The starting design is an 80-residue minibinder that lays its second and third helices against a protein-disulfide reductase from Macrostomum lignano.

Target sequence: MSAKITPLSLTVQDKARNVHKGSDVFKGKKIMLYFSAHWCPPCRTFTPALALFYEEAKASHPNLECVFVSCDRDEASMLSYFNESHGDYYVLPFNSEERTGLAKQYQVSGIPCLIVVDEEGKVLKPNAREDVQKGNFAAINQW

Starting binder sequence: MSRRERIRRFIRELRRFKRELDGPDARPITRIIQLLEGRPDAPEYIRVLIFFLRRLIRRFRRNRRLRRLLEQILRFFERY

Structure prediction before any mutation:
């Protein structure tokens, strides 16, 4: 397995539990990598804000995608949190090596963490949390 | 009534309306409930809450009872 992980190389699930190849869903996209866990109190407030931001933004920015990279301690907690609180986007499978590999690759030291990357994993915005919190949809064009 | 009790009342009222809404209309109400439950006191979350309340008031303008509730919640948070 390559040490470099890209959105194109990922396998992700949607809320319907359908599996997608990153090469099918992330080409030409700006991808929000969202590191989060249900046990994290600040994440529980940020996640519904991100969900609202994403659902509103998709109408005018169809090239925006999001992947939940869970730091939850078990799959049941991850899936419950994903289904109940997150937007209609993707999650990395709990057992994927990329789940921990992405956190190492981008040097994630705390959650919630929201990084925007292109399809090849190049960082477009190292911390997009403030744009979400402000409802700053125009920022997507600058990412 | 305390600030926390006011917010809990808003959540209960939103849940009642959510039960009367189906599919896409219930989803943004769920998100507002989640924001209210998750410590909306931080200034950055008050701003995002106000932003989305204004959009939802427009979306639900024909549902006068829900619109009034959303307006009450908006006024409550605009006092910051």
């Amino acid at each position: 397995m390559s040490a470099k992980i890209t959105p194109l190389s990922l396998t992700v699930q949607d809320k319907a539990r359908n599996v997608h190849k990153g090469s099918d869903v992330f080409k030409g996209k700006k991808i929000m990598l969202y590191f989060s866990a249900h046990w994290c109190p600040p994440c529980r407030t940020f996640t519904p804000a991100l969900a609202l931001f994403y659902e509103e933004a998709k109408a005018s920015h169809p090239n925006l995608e999001c992947v939940f990279v869970s730091c939850d301690r078990d799959e049941a907690s991850m899936l419950s949190y994903f289904n109940e609180s997150h937007g209609d986007y993707y999650v990395l499978p709990f057992n994927s090596e990329e789940r921990t590999g992405l956190a190492k690759q981008y040097q994630v030291s705390g959650i919630p963490c929201l990084i925007v990357v292109d399809e090849e994993g190049k960082v477009l915005k190292p911390n997009a949390r403030e744009d979400v919190q402000k409802g700053n949809f125009a920022a997507i064009n600058q990412w | 009534m305390s600030r926390r009790e006011r917010i809990r009342r808003f959540i209960r009222e939103l849940r009642r309306f959510k039960r009367e809404l189906d599919g896409p209309d219930a989803r943004p109400i769920t998100r507002i409930i989640q924001l209210l439950e998750g410590r909306p006191d931080a200034p950055e979350y008050i701003r995002v809450l106000i932003f989305f309340l204004r959009r939802l008031i427009r979306r639900f303008r024909r549902n006068r009872r829900l619109r009034r509730l959303l307006e009450q919640i908006l006024r409550f948070f605009e006092r910051y």

All structures and outcomes here come from computer prediction, with no laboratory measurement behind them.

On binder helix 2, Arg31, Gln34 and Leu35 cover the target surface around Pro48 and Leu52. On helix 3, Glu44, Tyr45, Arg47 and Val48 gather around target Gln133 and Lys134, while binder Phe51 and Phe52 meet target Phe137. Salt bridges join binder Arg31 and Arg55 to target Glu55 and Glu56, respectively. Each trial makes replacements in the baseline, the best binder so far, and they carry forward only if the result ranks better.

Trial 1 makes Gly38Asn in helix 2, where the glycine only grazes target Thr45. The design ranks about level with the baseline, so glycine stays. The asparagine rests against target Arg44 and forms hydrogen bonds involving the backbone there and at Thr45, while binder Arg31 loses its bond to target Ser85. Extra hydrogen bonds need not improve a design, perhaps because polar groups must give up water to form them.

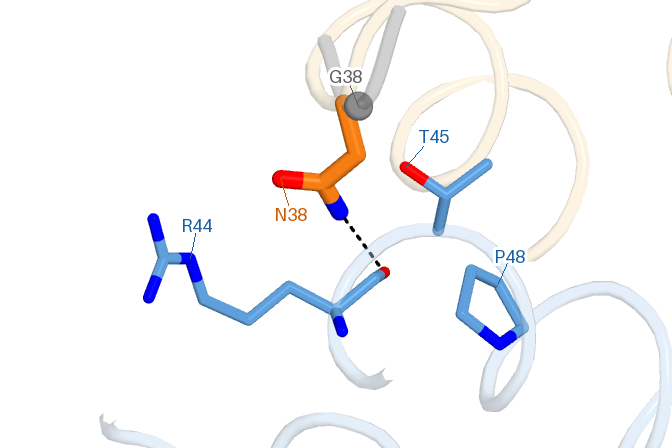
Gly38Asn, with the old residue in gray, the new side chain in orange, and target Arg44, Thr45 and Pro48 in blue. These views use one predicted model apiece and draw its polar contacts as dashes; the text follows the consensus of the predictions, so the two can differ.

Trial 2 applies Arg55Gly to the helix 3 arginine that lies against target Glu56 and pairs with its charge. Predicted binding is weaker. Glycine keeps no consistent contact with the target, so the missing salt bridge is the likely cost.

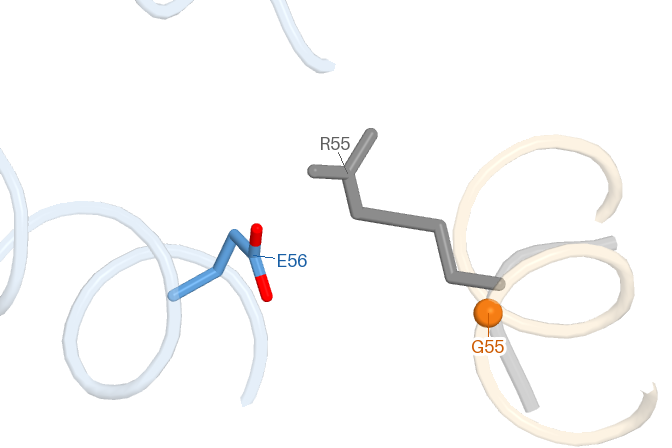
Arg55Gly beside target Glu56.

In trial 3, Ile32Tyr changes a helix 2 residue that just brushes target Leu52. The design scores below the baseline. The model cannot place it on the target with confidence, so there are no reliable contacts to explain the drop.

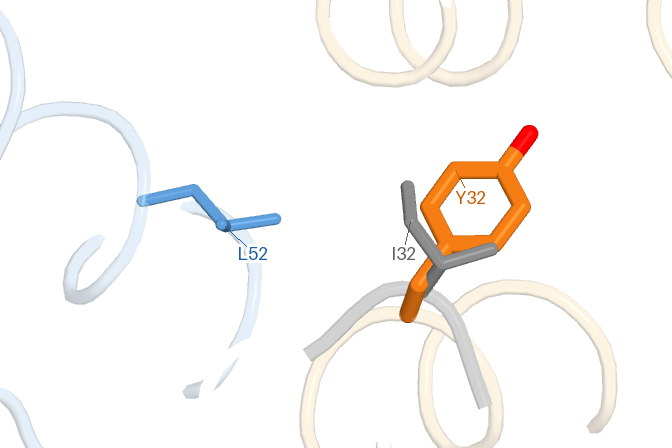
Ile32Tyr with target Leu52.

Trial 4 makes Arg47Gly in helix 3, where the arginine leans on target Lys134. The design ranks far better and becomes the baseline. Glycine only skims target Gln133 and Lys134, but binder Val48 now reaches target Gly135 and binder Phe51 reaches target Glu56, while binder Leu35 leaves target Pro48. Removing a long, positive side chain from beside a lysine may let helix 3 settle closer. A residue can touch the target and still be a liability.

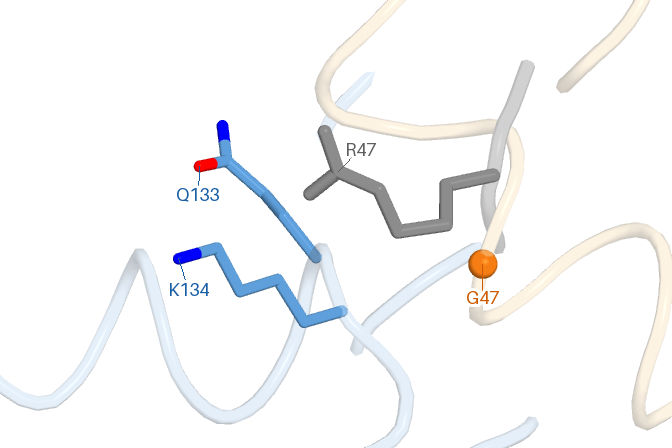
Arg47Gly next to target Gln133 and Lys134.

Trial 5, Phe52Tyr, adds a hydroxyl to the helix 3 ring that now sits among target Leu52, Phe53, Glu56 and Phe137. By the model, this design is far less likely to bind. Tyrosine hydrogen-bonds to the backbone of target Phe53 but no longer packs against either target phenylalanine, and binder Val48 loses target Gly135. Accommodating the hydroxyl probably draws the ring out of a snug hydrophobic seat.

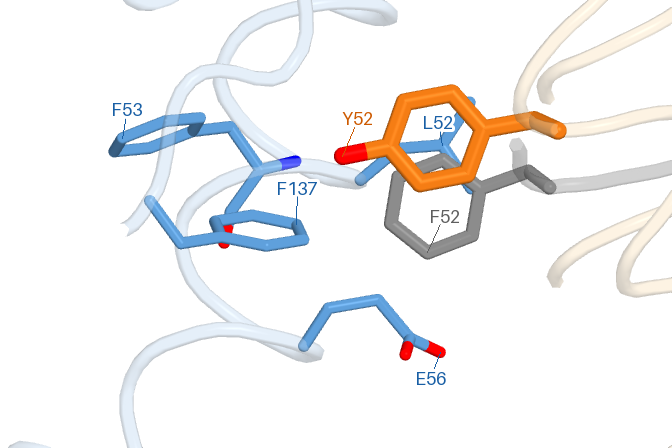
Phe52Tyr among target Leu52, Phe53, Glu56 and Phe137.

Trial 6 tests Val48Tyr in helix 3. The valine touches target Gln133 and Gly135, and its backbone hydrogen-bonds to that of Gln133. The result scores far below the baseline. Tyrosine extends to target Ala49 and Leu52 and bonds to the backbones of Ala49 and Phi53, but the bond to Gln133 disappears, as does the contact of binder Phe51 with target Glu56. Although helix 2 gains contacts, the large ring may prop helix 3 out of position.

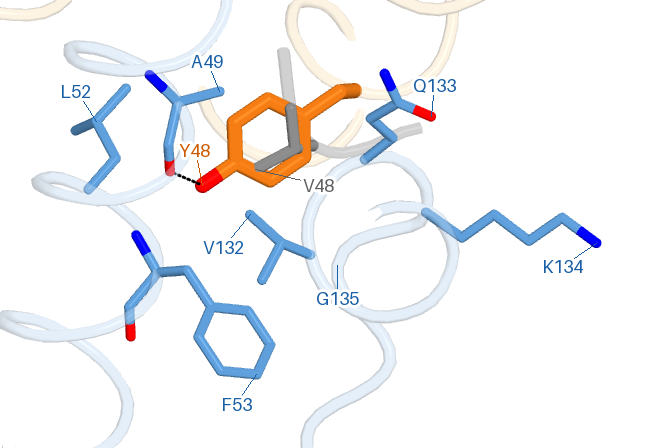
Val48Tyr with target Ala49, Leu52, Phe53, Gln133 and Gly135.

In trial 7, Phe51Tyr alters the helix 3 ring lying against target Glu56 and Phe137. Predicted binding is essentially unchanged, and the baseline keeps phenylalanine. Tyrosine preserves both contacts and adds a hydrogen bond to Glu56. Binder position 51 seems to have room for a hydroxyl that position 52 lacks.

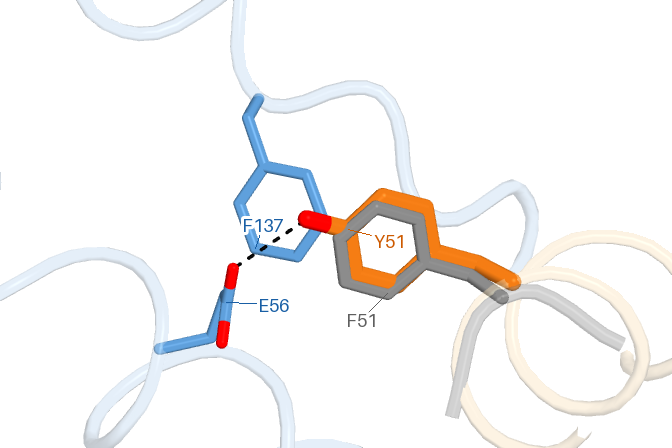
Phe51Tyr beside target Glu56 and Phe137.

Trial 8 makes Phe51Arg, exchanging the same ring on target Glu56 and Phe137 for a charged chain. The design ranks far worse. Arginine forms no salt bridge with Glu56, instead lying along target Gly135 and Phe137 and bonding to the Gly135 backbone. Binder Phe52 also loses target Phe53 and Phe137, which suggests that the ring at 51 helps seat its neighbor.

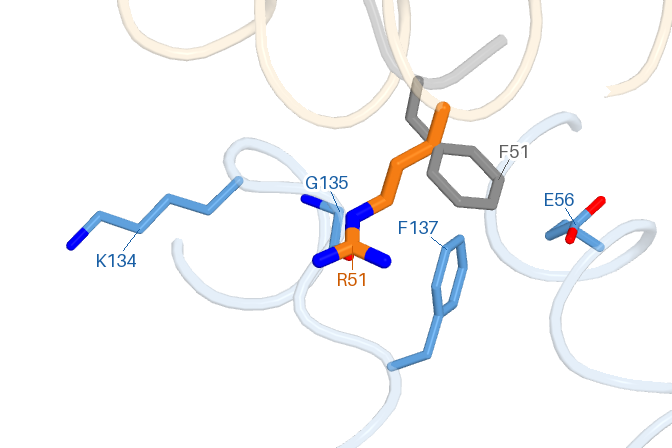
Phe51Arg with target Glu56, Lys134, Gly135 and Phe137.

Trial 9 combines Tyr45Phe, Phe51Trp and Arg55Tyr in helix 3. Binder Tyr45 touches target Thr45, Phe46 and Ala49 and hydrogen-bonds to Gln133; the phenylalanine meets target Glu56 and Phe137, and the arginine pairs with Glu56. Predicted binding is much weaker. The new phenylalanine keeps only target Thr45 and Phe46, and the tryptophan shifts to target Lys134 and Gly135. Binder Tyr55 hydrogen-bonds to target Glu56, whose salt bridge passes to binder Arg59. Any of these rearrangements could contribute, and the trial cannot separate them.

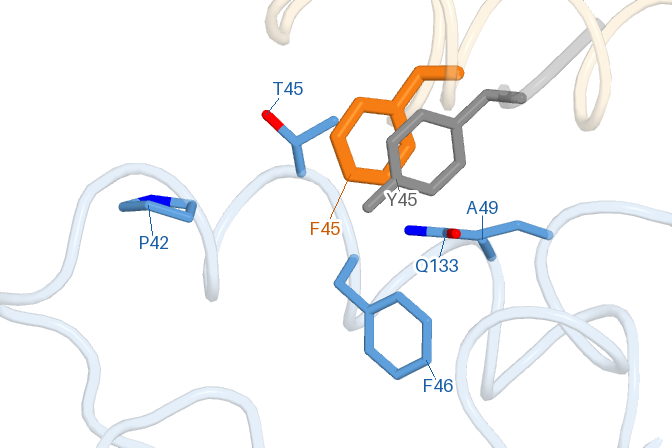
Tyr45Phe with target Pro42, Thr45, Phe46, Ala49 and Gln133.

Trial 10 joins Gln34Ile, Arg39Asn and Arg55Tyr. The helix 2 glutamine rests on target Pro48 and bonds to the Glu84 backbone, Arg39 in the binder's loop touches target Thr45, and binder Arg55 pairs with target Glu56. The design scores far below the baseline. No dependable bound arrangement emerges, so the loss of those polar interactions is only a possible explanation.

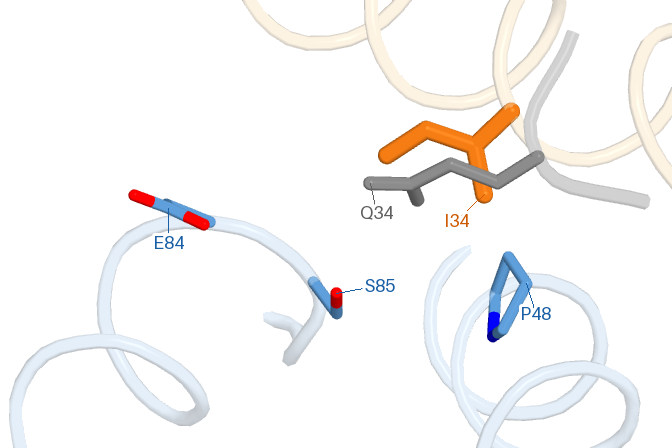
Gln34Ile with target Pro48, Glu84 and Ser85.

Trial 11 makes Arg31Ser in helix 2. The arginine lies across target Ala51 and Leu52, forms a salt bridge with Glu55, bonds to the His86 backbone and sits near Lys15. The design is more likely to bind, by the model, and becomes the baseline. Serine simply touches target Pro48 and Leu52. Relief from repulsion by the positive Lys15 may outweigh the polar bonds given up.

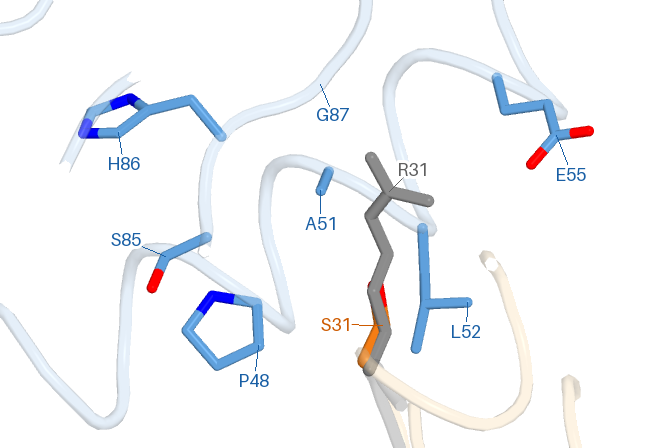
Arg31Ser with target Pro48, Ala51, Leu52, Glu55 and His86.

Trial 12 brings together Ser31His, Glu44Asp and Arg55Tyr. The serine touches target Pro48 and Leu52, the helix 3 glutamate lies on target Gln133, and the arginine pairs with target Glu56. The design ranks far worse. Histidine adds a contact with target Ala51, but the shorter aspartate hardly reaches the target and the tyrosine finds no lasting partner. The helix 3 losses are a plausible cause, though no replacement is isolated.

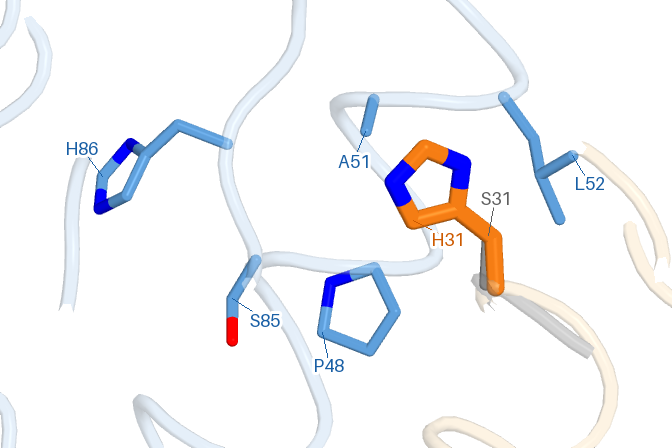
Ser31His with target Pro48, Ala51, Leu52, Ser85 and His86.

In trial 13, Phe52Leu puts a branched side chain in place of the ring among target Leu52, Phe53, Glu56 and Phe137. Predicted binding is far weaker. The new leucine reaches only target Leu52, and binder Val48 loses target Gly135, although binder Arg59 gains a salt bridge to target Glu55. Hydrophobicity alone appears insufficient here: the site seems to need the reach and flat face of phenylalanine.

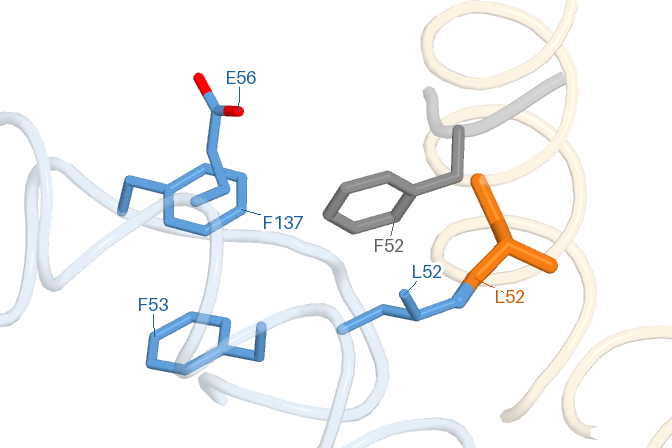
Phe52Leu among target Leu52, Phe53, Glu56 and Phe137.

Trial 14 combines Pro24Arg, Ser31Phe and Arg55Lys. The proline, in helix 2, has no regular target partner; the serine meets target Pro48 and Leu52, and the arginine pairs with target Glu56. The design scores above the baseline, and all three replacements carry forward. Binder Phe31 spreads over target Pro48, Ala51, Leu52, Ser85 and His86. On the binder, Lys55 preserves the salt bridge, Arg24 stays clear of the interface, and Arg27 gains a salt bridge to target Glu55. Filling the space at 31 with an uncharged ring is an attractive explanation, but the gain belongs to the set.

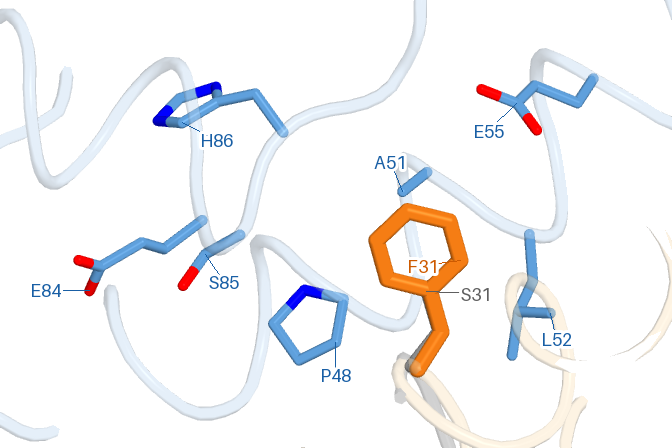
Ser31Phe with target Pro48, Ala51, Leu52, Ser85 and His86.

Trial 15 makes Gln34Leu, Val48Leu and Phe52Leu. The glutamine touches target Pro48 and Ser85 and bonds to Glu84, the valine sits on target Gln133 and Gly135, and the phenylalanine occupies the site by target Phe53 and Phe137. The model finds this design much less likely to bind. Binder Leu34 keeps its packing without the hydrogen bond, binder Leu48 trades target Gln133 for Ala49, and binder Leu52 touches only target Leu52. Phe52Leu was very costly alone and may account for much of the drop.

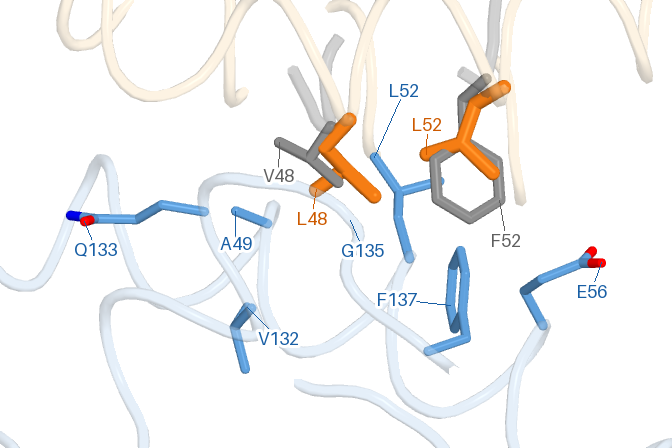
Val48Leu and Phe52Leu with target Ala49, Leu52, Gln133, Gly135 and Phe137.

Trial 16 tests Pro28Ala in helix 2, where the proline makes only glancing contact with target Leu52. The design ranks worse. Alanine touches that residue just as lightly, so the contacts do not explain the result; an effect on the local shape of the helix is possible.

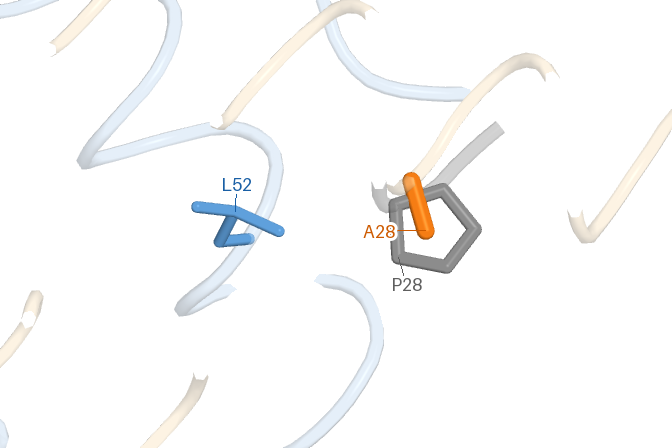
Pro28Ala near target Leu52.

Trial 17 combines Phe31Tyr, Arg39Asp and Phe51Met. Binder Phe31 covers the patch between target Pro48 and His86, the loop arginine grazes target Thr45, and binder Phe51 meets target Glu56 and Phe137. The result scores far below the baseline. Tyrosine keeps the patch and bonds to the His86 backbone, aspartate remains marginal, and methionine retains only Phe137. Binder Arg27 loses its salt bridge, and binder Tyr45 and Val48 lose hydrogen bonds to the target backbone. Removing the ring at 51 may matter, as Phe51Arg suggested, but the other replacements cannot be excluded.

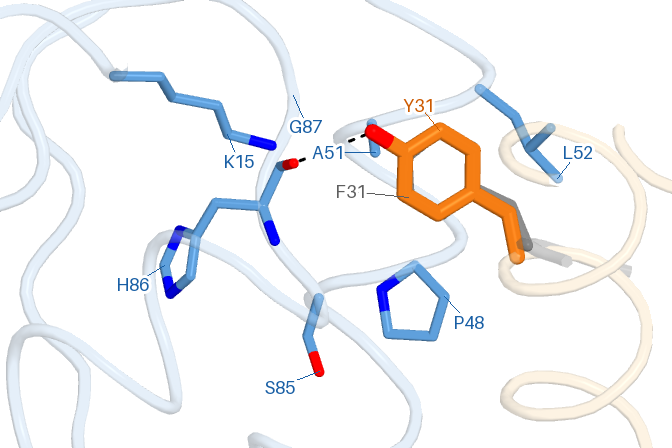
Phe31Tyr with target Lys15, Pro48, Ala51, Leu52, Ser85 and His86.

Trial 18 makes Leu35Thr, Phe52Met and Lys55Glu. The helix 2 leucine rests on target Thr45, the phenylalanine sits among target Leu52, Phe53, Glu56 and Phe137, and the lysine pairs with Glu56. Predicted binding is much weaker. Threonine makes only faint contacts, methionine reaches just target Leu52, and the new glutamate puts a negative charge beside target Glu56. Binder Tyr45 also loses its hydrogen bonds to the target. Poorer packing and charge repulsion probably act together.

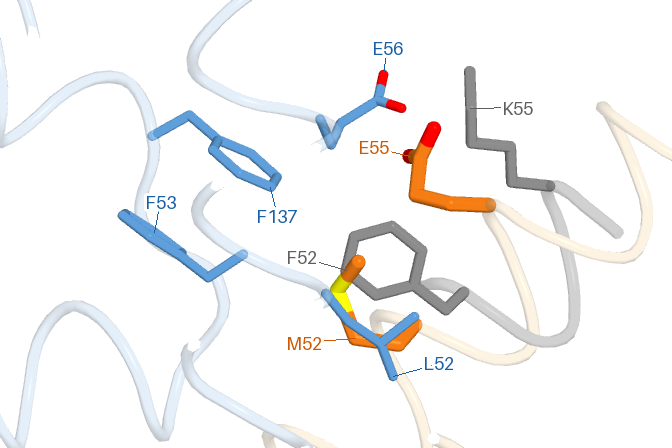
Phe52Met and Lys55Glu with target Leu52, Phe53, Glu56 and Phe137.

The best design overall comes from trial 14 and differs from the start by Pro24Arg, Arg31Phe, Arg47Gly and Arg55Lys. It ranks far better than the starting design, and its interface is predicted with confidence.

Final binder sequence: MSRRERIRRFIRELRRFKRELDGRDARPITFIIQLLEGRPDAPEYIGVLIFFLRKLIRRFRRNRRLRRLLEQILRFFERY

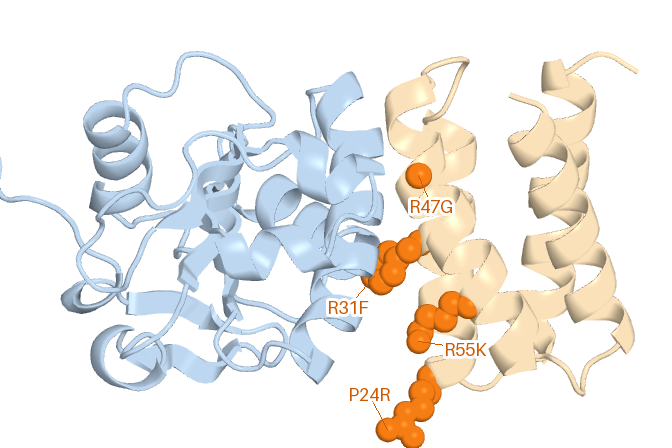
The final complex, with the target in pale blue, the binder in pale orange and the side chains that differ from the start as orange spheres.

The predictions favor a binder whose helix 3 fits closely against the target. Position 52 calls for phenylalanine, seated among target Leu52, Phe53 and Phe137, since both tyrosine and leucine rank far worse. Binder position 51 accepts phenylalanine or tyrosine. Compact valine suits position 48, against target Gln133 and Gly135, and glycine is much preferred to arginine at 47, beside target Lys134. Position 55 favors a positive side chain, arginine or lysine, to pair with target Glu56.

On helix 2, the predictions favor an uncharged residue at 31, with phenylalanine in the best design, and proline over alanine at 28. That design also keeps hydrogen bonds from binder Gln34 and Tyr45 and a salt bridge from binder Arg27, although none of these residues is tested alone. The changes to avoid are a bulky ring at 48, arginine at 51, loss of the positive charge at 55 and, probably, like charges facing each other across the interface. Against this target, the model gives little reward for a new hydrogen bond, especially one gained at the expense of close packing.